# Editing a minibinder against a CAP domain-containing protein

The target is a CAP domain-containing protein from Mycobacteriaceae.

Target sequence: MAIALTAFSVSVAPSAAADSTDLLRAAVAAARPAACPVRSDPVIDQAADEINKTTDRWINNTARAVPETNALPILKELGYGGSKASILSGASTSATNAIKATLIQGFQLVPDCSYKDYGVSTLYNAKKDMILTTVVLAA

Starting binder: MTKEEKKEKLKIVKKFHEENKGKKEDIDIPDDVKEAVLEIVKSSPLFMMKDAAEYYLKKKKPESFELLYFSLEDMIEIMPD

Computed backbone of the complex, before any changes:
Amino acid sequence: MAIALTAFSVSVAPSAAADSTDLLRAAVAAARPAACPVRSDPVIDQAADEINKTTDRWINNTARAVPETNALPILKELGYGGSKASILSGASTSATNAIKATLIQGFQLVPDCSYKDYGVSTLYNAKKDMILTTVVLAA
Amino acid sequence: MTKEEKKEKLKIVKKFHEENKGKKEDIDIPDDVKEAVLEIVKSSPLFMMKDAAEYYLKKKKPESFELLYFSLEDMIEIMPD
């Protein structure tokens, strides 16, 4: 049957939309100078997730949570042995715009070669129907 | 500053955005618009650092101001009621 022959053609199938967390990870990496790439670190991803969840609780008025402003204590608890960190946050009705907001706000920090490692998190907040993003840069 | 106070200040920023979107020439951002932006970001623990806001205010490009405005709009919207 001629329809079965389409399985043999070499075509670029539409890629599945990348996970919003993967898109954020790639966007941070792409914003770095080629001379000083930043390393993705699963421990720092975990810190970004904890921070993002605290933001989510703040939005939901849960337990009088307030957004986190210092990632170092969380990073130390998770076993990251660095001495500096920065938190970038974004939120929007779409992942694309939340990522843009994060990179705009971090316009001087993301390309700063003194940060060696990073982690990312995305989270859907149903109360506001918005995507929350967090980036932690560390060294 | 409460969410409602930030929404009120955002009206000043929104008006300037609407008047200048789509322009190709540099824009002169009035002091009251700059002050409104900085007041919104000063009292927010999230999203827009004061340094980033000042950077985008100095660029005087309509597209830069648009990015700043939409960031502020989302920042205010996400705040608890």

All structures and outcomes here are computed predictions, untested by experiment.

## Trial 1

Q: Evaluate phenylalanine 47 to leucine and proline 80 to lysine: better binder, worse binder, or equivalent? In the binder's loops, Phe47 lies against target Ser89, Gly90 and Ala91, and Pro80 against target Trp58 and Ile59.

A: A far worse binder, by prediction. The leucine shifts to target Thr69, Ile87 and Gln105, while the lysine meets Trp58 and Asn61. Losing the aromatic ring or proline's rigidity may unsettle the fit. The starting design remains the current lead.

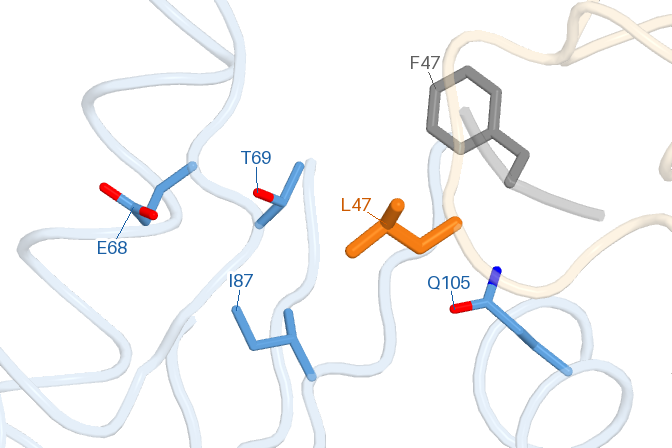
Phenylalanine 47 (gray, overlaid on the new pose) to leucine (orange), with target Thr69, Ile87 and Gln105 (blue). Here and below, any dashes link polar atoms that lie close in one sampled model; some don't hold up in repeat predictions, and the text doesn't count them.

## Trial 2

Q: How does changing aspartate 51 to phenylalanine, alanine 52 to asparagine and isoleucine 78 to methionine affect affinity? On the target, the aspartate grazes Phe107, the alanine meets Gln105 and Phe107, and the isoleucine nestles among Ile59, Ala91, Lys128, Met130 and Leu132.

A: Predicted affinity falls far short of the current lead's. The binder cannot be placed reliably, so contacts offer no explanation.

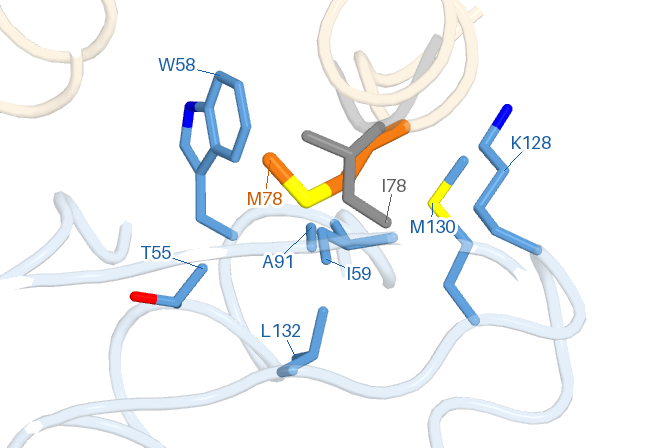
Isoleucine 78 to methionine, with target Ile59, Ala91 and Met130.

## Trial 3

Q: True or false: phenylalanine 47 to threonine with tyrosine 56 to aspartate loosens binding? The phenylalanine covers target Ser89 through Ala91, and the helical tyrosine rests on target Ile104.

A: True, predicted binding is far weaker. The threonine finds no lasting partner and the aspartate hardly reaches Ile104, suggesting that these small polar residues cannot replace the rings' packing.

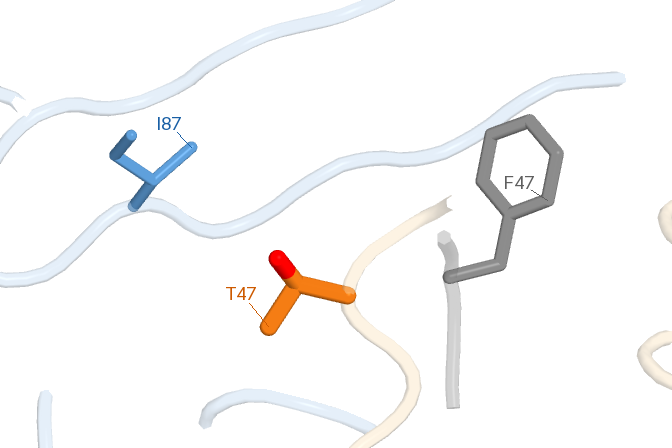
Phenylalanine 47 to threonine, old binder overlaid on the new pose, with target Ile87.

## Trial 4

Q: Good or bad for binding: leucine 46 to phenylalanine and serine 71 to threonine? The loop leucine leans on target Pro67, and the helical serine skims target Ala101.

A: Good, by prediction, and both edits enter the current lead. The phenylalanine only brushes target Ser89 and Gln105, and the threonine Ala101 and Ile104. Such light contacts do not explain the gain.

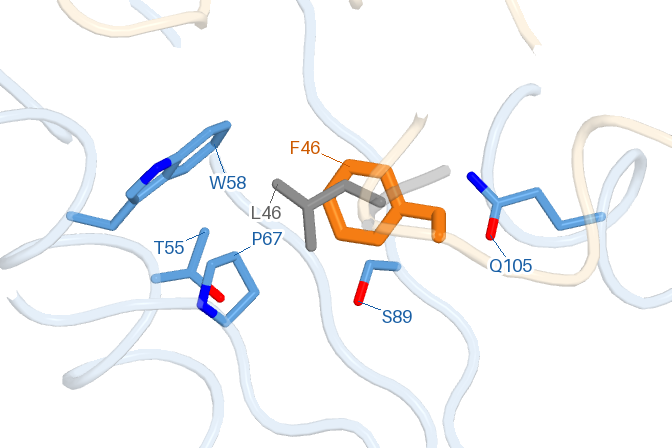
Leucine 46 to phenylalanine, with target Pro67, Ser89 and Gln105.

## Trial 5

Q: Evaluate phenylalanine 47 to isoleucine, methionine 48 to histidine and methionine 79 to glutamate: better, worse, or equivalent? Binder Phe47 now lacks a steady partner, helical Met48 touches target Gln105, and loop Met79 has a backbone hydrogen bond with target Lys128.

A: A better predicted binder, so all three carry forward. The isoleucine reaches target Thr69, the histidine Leu88, Gln105 and Leu109, and the glutamate Trp58. Broader packing may outweigh a lost salt bridge between binder Asp81 and target Lys128.

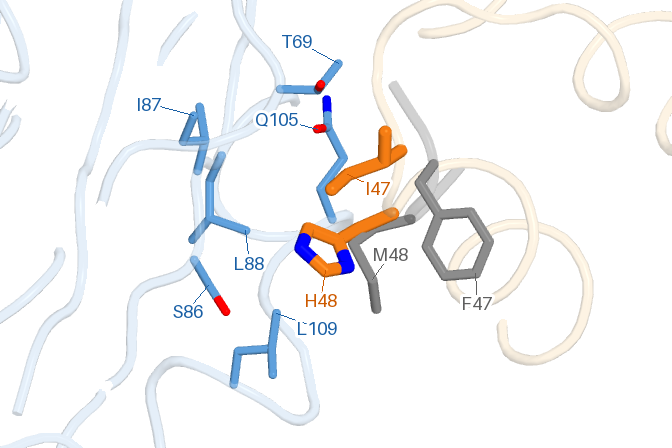
Methionine 48 to histidine and phenylalanine 47 to isoleucine, with target Thr69, Leu88, Gln105 and Leu109.

## Trial 6

Q: How does a variant with lysine 3 to glutamate, phenylalanine 46 to arginine and glutamate 79 to tyrosine compare with the current lead? The lysine sits near the target's like-charged Lys128, the phenylalanine now contacts Thr55, Trp58, Pro67 and Ser89, and the glutamate meets Trp58.

A: It is predicted to fall far short. The arginine hydrogen-bonds to target Ser89 and the tyrosine meets Pro67, but binder Pro45 and Ile47 lose their packing. That loop probably fits better with a hydrophobic residue at 46.

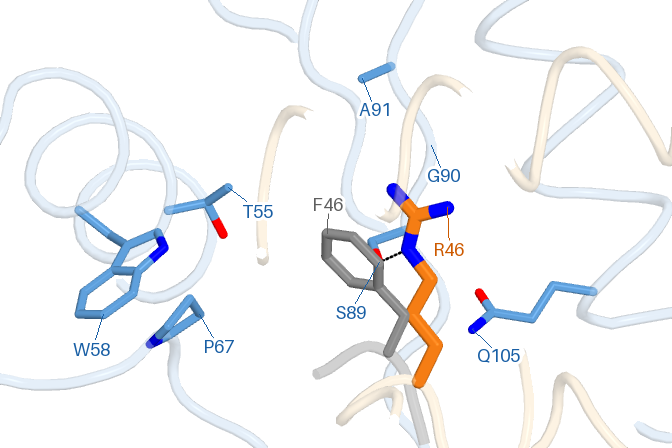
Phenylalanine 46 to arginine, with target Trp58, Pro67 and Ser89.

## Trial 7

Q: True or false: aspartate 51 to lysine with leucine 67 to aspartate loosens binding? Both sit in helices, the aspartate grazing target Phe107 and the leucine lying on target Lys100 and Ile104.

A: False; predicted binding is tighter, and both edits join the current lead. The new aspartate forms a salt bridge with target Lys100, while the new lysine brushes Phe107 and Gln108. The charge pair plausibly helps, though neither edit is tested alone.

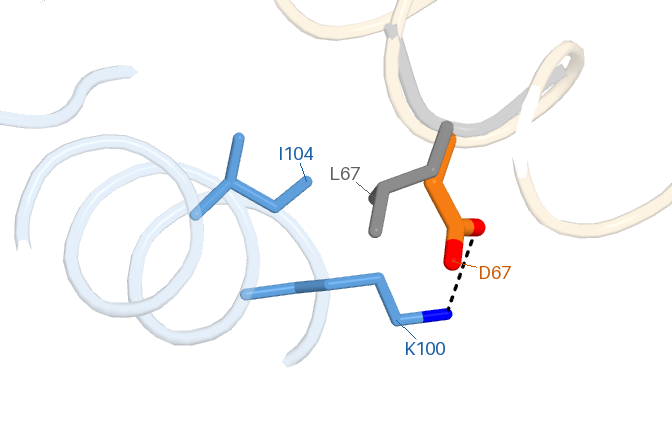
Leucine 67 to aspartate, with target Lys100 and Ile104.

## Trial 8

Q: Good or bad for binding: tyrosine 56 to glutamate and threonine 71 to valine? They rest on target Ile104 and Ala101, respectively.

A: Neither, by prediction, so the current lead stays. Both contacts persist, probably because glutamate has enough reach and valine resembles threonine in shape.

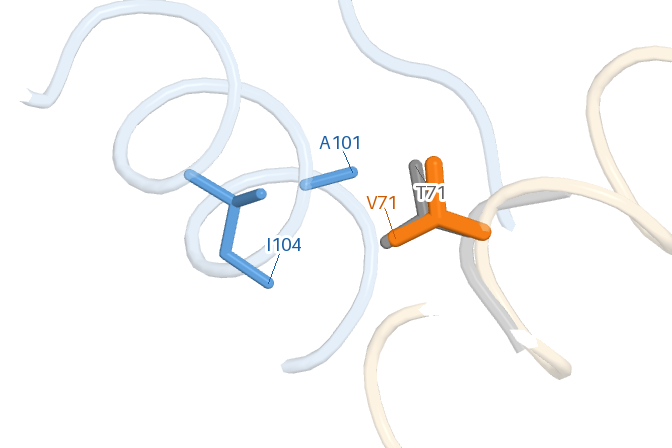
Threonine 71 to valine, with target Ala101 and Ile104.

## Trial 9

Q: Evaluate phenylalanine 46 to isoleucine and aspartate 67 to serine: better, worse, or equivalent? The ring touches target Trp58, Pro67 and Ser89, and the aspartate pairs with Lys100.

A: A worse predicted binder. The isoleucine misses target Ser89, and the neutral serine cannot form the salt bridge. Either loss could be responsible.

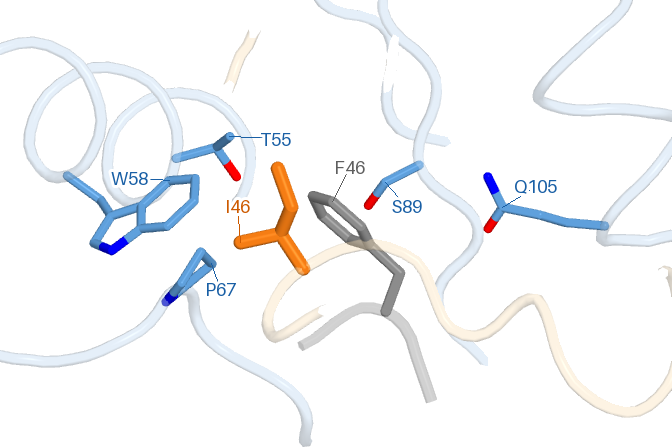
Phenylalanine 46 to isoleucine, with target Trp58, Pro67 and Ser89.

## Trial 10

Q: How does affinity compare after aspartate 67 to histidine and isoleucine 78 to glutamate? The aspartate pairs with target Lys100, and the helical isoleucine contacts target Trp58, Ile59 and Ala91.

A: Predicted affinity closely matches that of the current lead, which is kept. The glutamate retains the isoleucine's partners. The histidine gives up the salt bridge, but new contacts, including binder Tyr56 against target Phe107, may compensate.

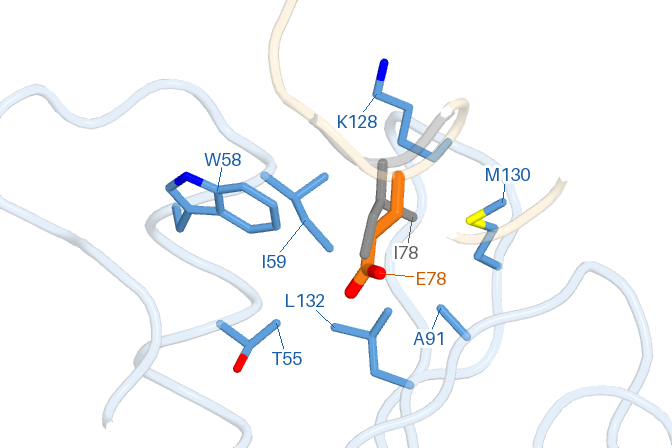
Isoleucine 78 to glutamate, with target Trp58, Ile59 and Ala91.

## Trial 11

Q: True or false: isoleucine 78 to alanine, proline 80 to leucine and aspartate 81 to glutamine together loosen binding? The isoleucine meets target Trp58, Ile59 and Ala91, the proline meets Trp58 and Asn61, and the terminal aspartate skims Asn61.

A: True, modelled binding is weaker. The alanine touches only target Met130 and the glutamine has no stable partner, although the leucine adds Ile59. Alanine may be too small for its site.

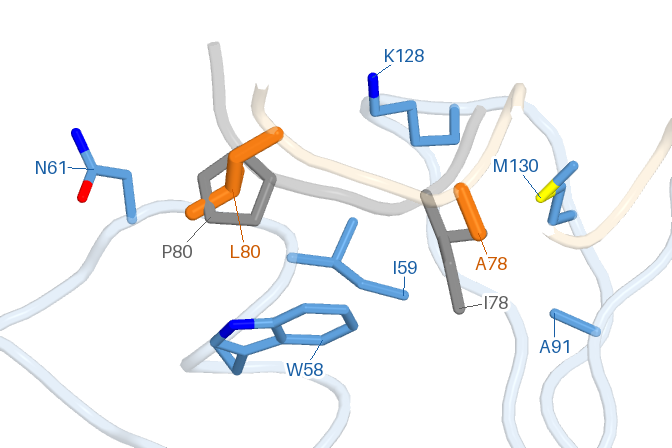
Isoleucine 78 to alanine and proline 80 to leucine, with target Trp58, Ile59 and Met130.

## Trial 12

Q: Good or bad for binding: histidine 48 to phenylalanine and aspartate 67 to leucine? The histidine lies against target Leu88, Gln105 and Leu109, and the aspartate pairs with Lys100.

A: Bad, by prediction. The phenylalanine adds target Ser86 and the leucine adds Ile104, but this packing apparently fails to offset losses that include the salt bridge.

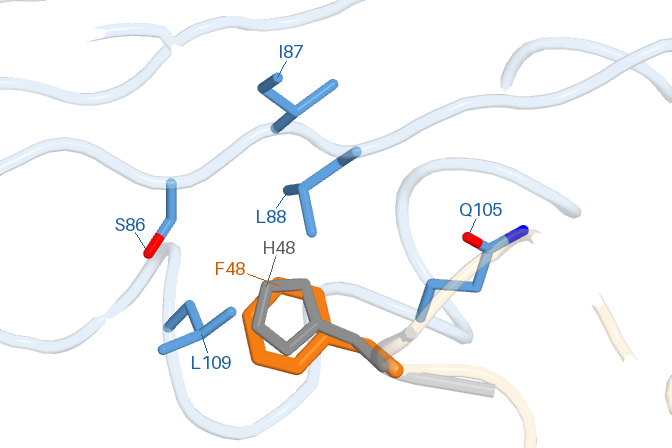
Histidine 48 to phenylalanine, with target Ser86, Leu88, Gln105 and Leu109.

## Trial 13

Q: Evaluate tyrosine 56 to alanine and glutamate 79 to aspartate: better, worse, or equivalent? They lean on target Ile104 and Trp58, respectively.

A: A worse binder is expected. The alanine loses steady contact, and the aspartate only grazes target Trp58 and Lys128. Both may be too short.

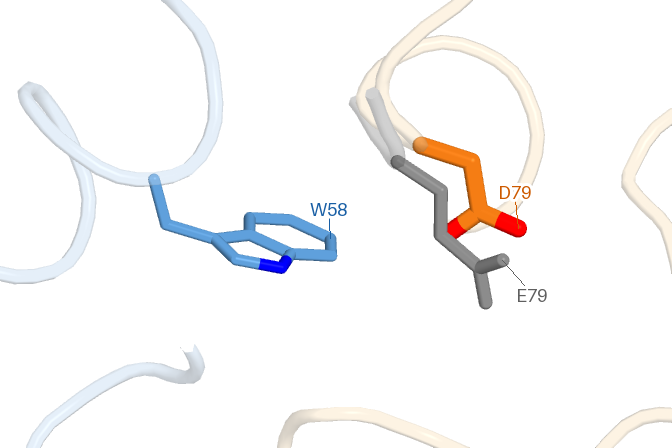
Glutamate 79 to aspartate, with target Trp58.

## Trial 14

Q: How does a variant with methionine 49 to threonine and aspartate 74 to leucine compare with the current lead? Both are helical: the methionine touches target Gln105, while the aspartate hydrogen-bonds to target Ser92 and contacts Met130.

A: Its predicted affinity is far lower. The threonine hydrogen-bonds to Gln105, but the leucine merely rests against Ser92, and the salt bridge to target Lys100 disappears. Those lost polar contacts probably contribute.

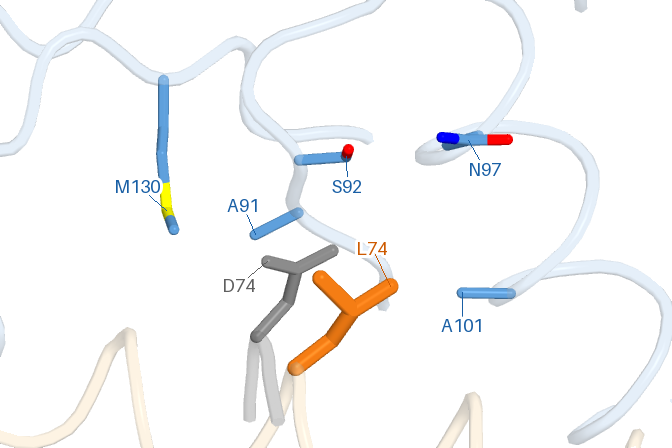
Aspartate 74 to leucine, with target Ser92 and Met130.

## Trial 15

Q: True or false: isoleucine 78 to lysine with glutamate 79 to leucine loosens binding? Both touch target Trp58, and the isoleucine also meets Ile59 and Ala91.

A: True, computed binding is far weaker. The leucine keeps Trp58, while the lysine leaves it and hydrogen-bonds to target Ser89. Binder Glu77 loses its salt bridge to target Lys128. A positive charge may be costly in this largely hydrophobic patch.

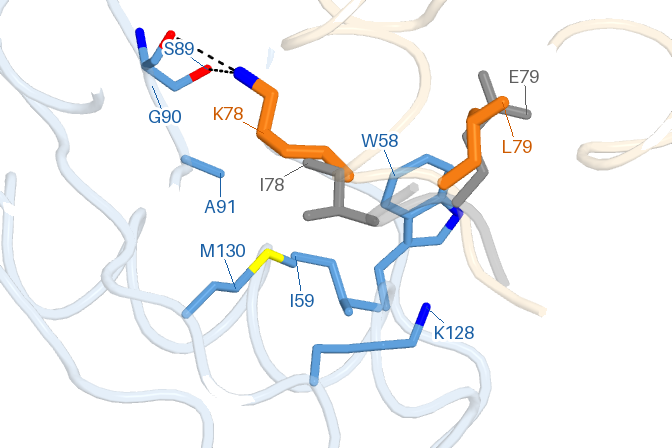
Isoleucine 78 to lysine and glutamate 79 to leucine, with target Trp58, Ser89 and Lys128.

## Trial 16

Q: Good or bad for binding: histidine 48 to leucine and methionine 49 to asparagine? Both contact target Gln105, and the histidine also reaches Leu88 and Leu109.

A: Bad, by prediction. Both replacements make only glancing contact, and the binder's neighbouring loop changes partners. The original pair may help hold that loop in place.

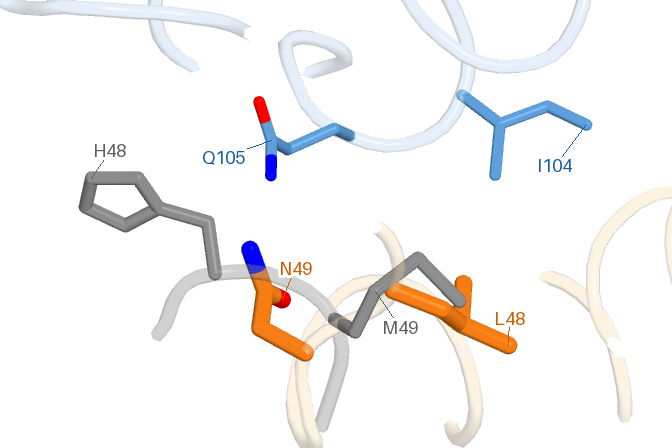
Histidine 48 to leucine and methionine 49 to asparagine, old binder overlaid on the new pose, with target Ile104 and Gln105.

## Trial 17

Q: Evaluate glutamate 77 to aspartate and isoleucine 78 to methionine: better, worse, or equivalent? The glutamate pairs with target Lys128 and touches Met130, while the isoleucine meets Trp58, Ile59 and Ala91.

A: Equivalent in predicted binding, so the current lead stays. The methionine keeps the isoleucine's partners and adds Met130. The shorter aspartate loses the salt bridge, but binder Asp81 takes it over, perhaps balancing the change.

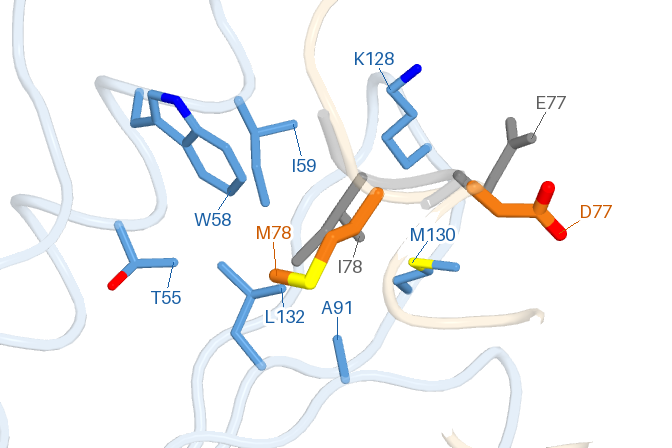
Isoleucine 78 to methionine and glutamate 77 to aspartate, with target Trp58, Lys128 and Met130.

## Trial 18

Q: How does affinity compare after methionine 49 to asparagine and aspartate 67 to leucine? The methionine rests on target Gln105, and the aspartate pairs with target Lys100.

A: It is predicted to fall short of the current lead's. The asparagine hydrogen-bonds to Gln105 and the leucine settles on target Ile104, seemingly a poor exchange for methionine's packing and the salt bridge.

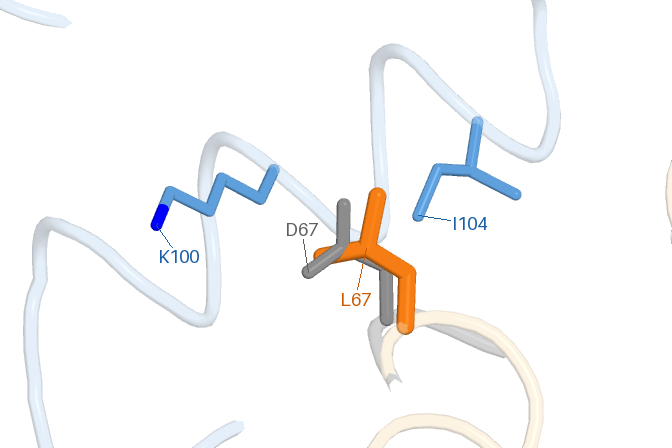
Aspartate 67 to leucine, with target Lys100 and Ile104.

## What this target wants

The best design comes from trial 7 and includes the edits of trials 4 and 5. It is predicted to bind far better than the start, with a confidently modelled interface.

Final binder: MTKEEKKEKLKIVKKFHEENKGKKEDIDIPDDVKEAVLEIVKSSPFIHMKKAAEYYLKKKKPESFEDLYFTLEDMIEIEPD

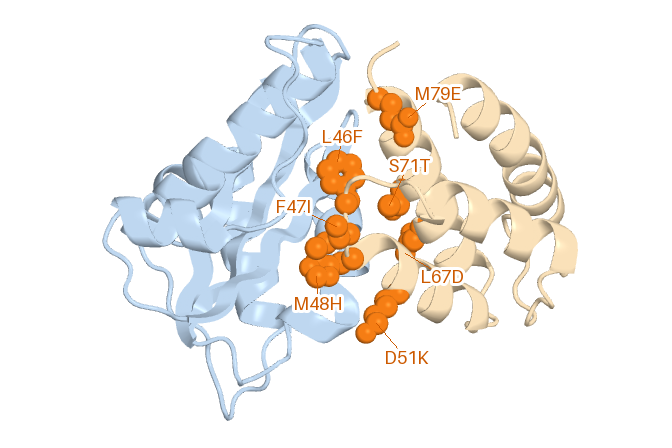
The final complex, with the target pale blue, the binder pale orange and side chains changed from the start as orange spheres.

The predictions favor hydrophobic residues in the binder's loop at 45 to 47, with Phe46 against target Trp58, Pro67 and Ser89, and Ile47 against target Thr69. In the following helix, binder His48, Met49, Ala52 and Tyr55 cover the target around Gln105 and Phe107. Binder position 56 appears to need enough length to reach target Ile104, which tyrosine or glutamate supplies.

They also favor acidic binder residues facing polar partners: Asp67 at target Lys100, Asp74 at target Ser92, and Glu77 or Asp81 at target Lys128. Histidine at 67 is tolerated in one combination. Binder position 78 accepts isoleucine, methionine or even glutamate against target Trp58, Ile59 and Ala91, with binder Glu79 and Pro80 also covering that tryptophan.

The predictions argue against arginine at binder position 46, lysine or alanine at 78, leucine at 67 or 74, short residues at 56 and small polar ones at 49. Because every trial combines edits, these single-position preferences remain inferences.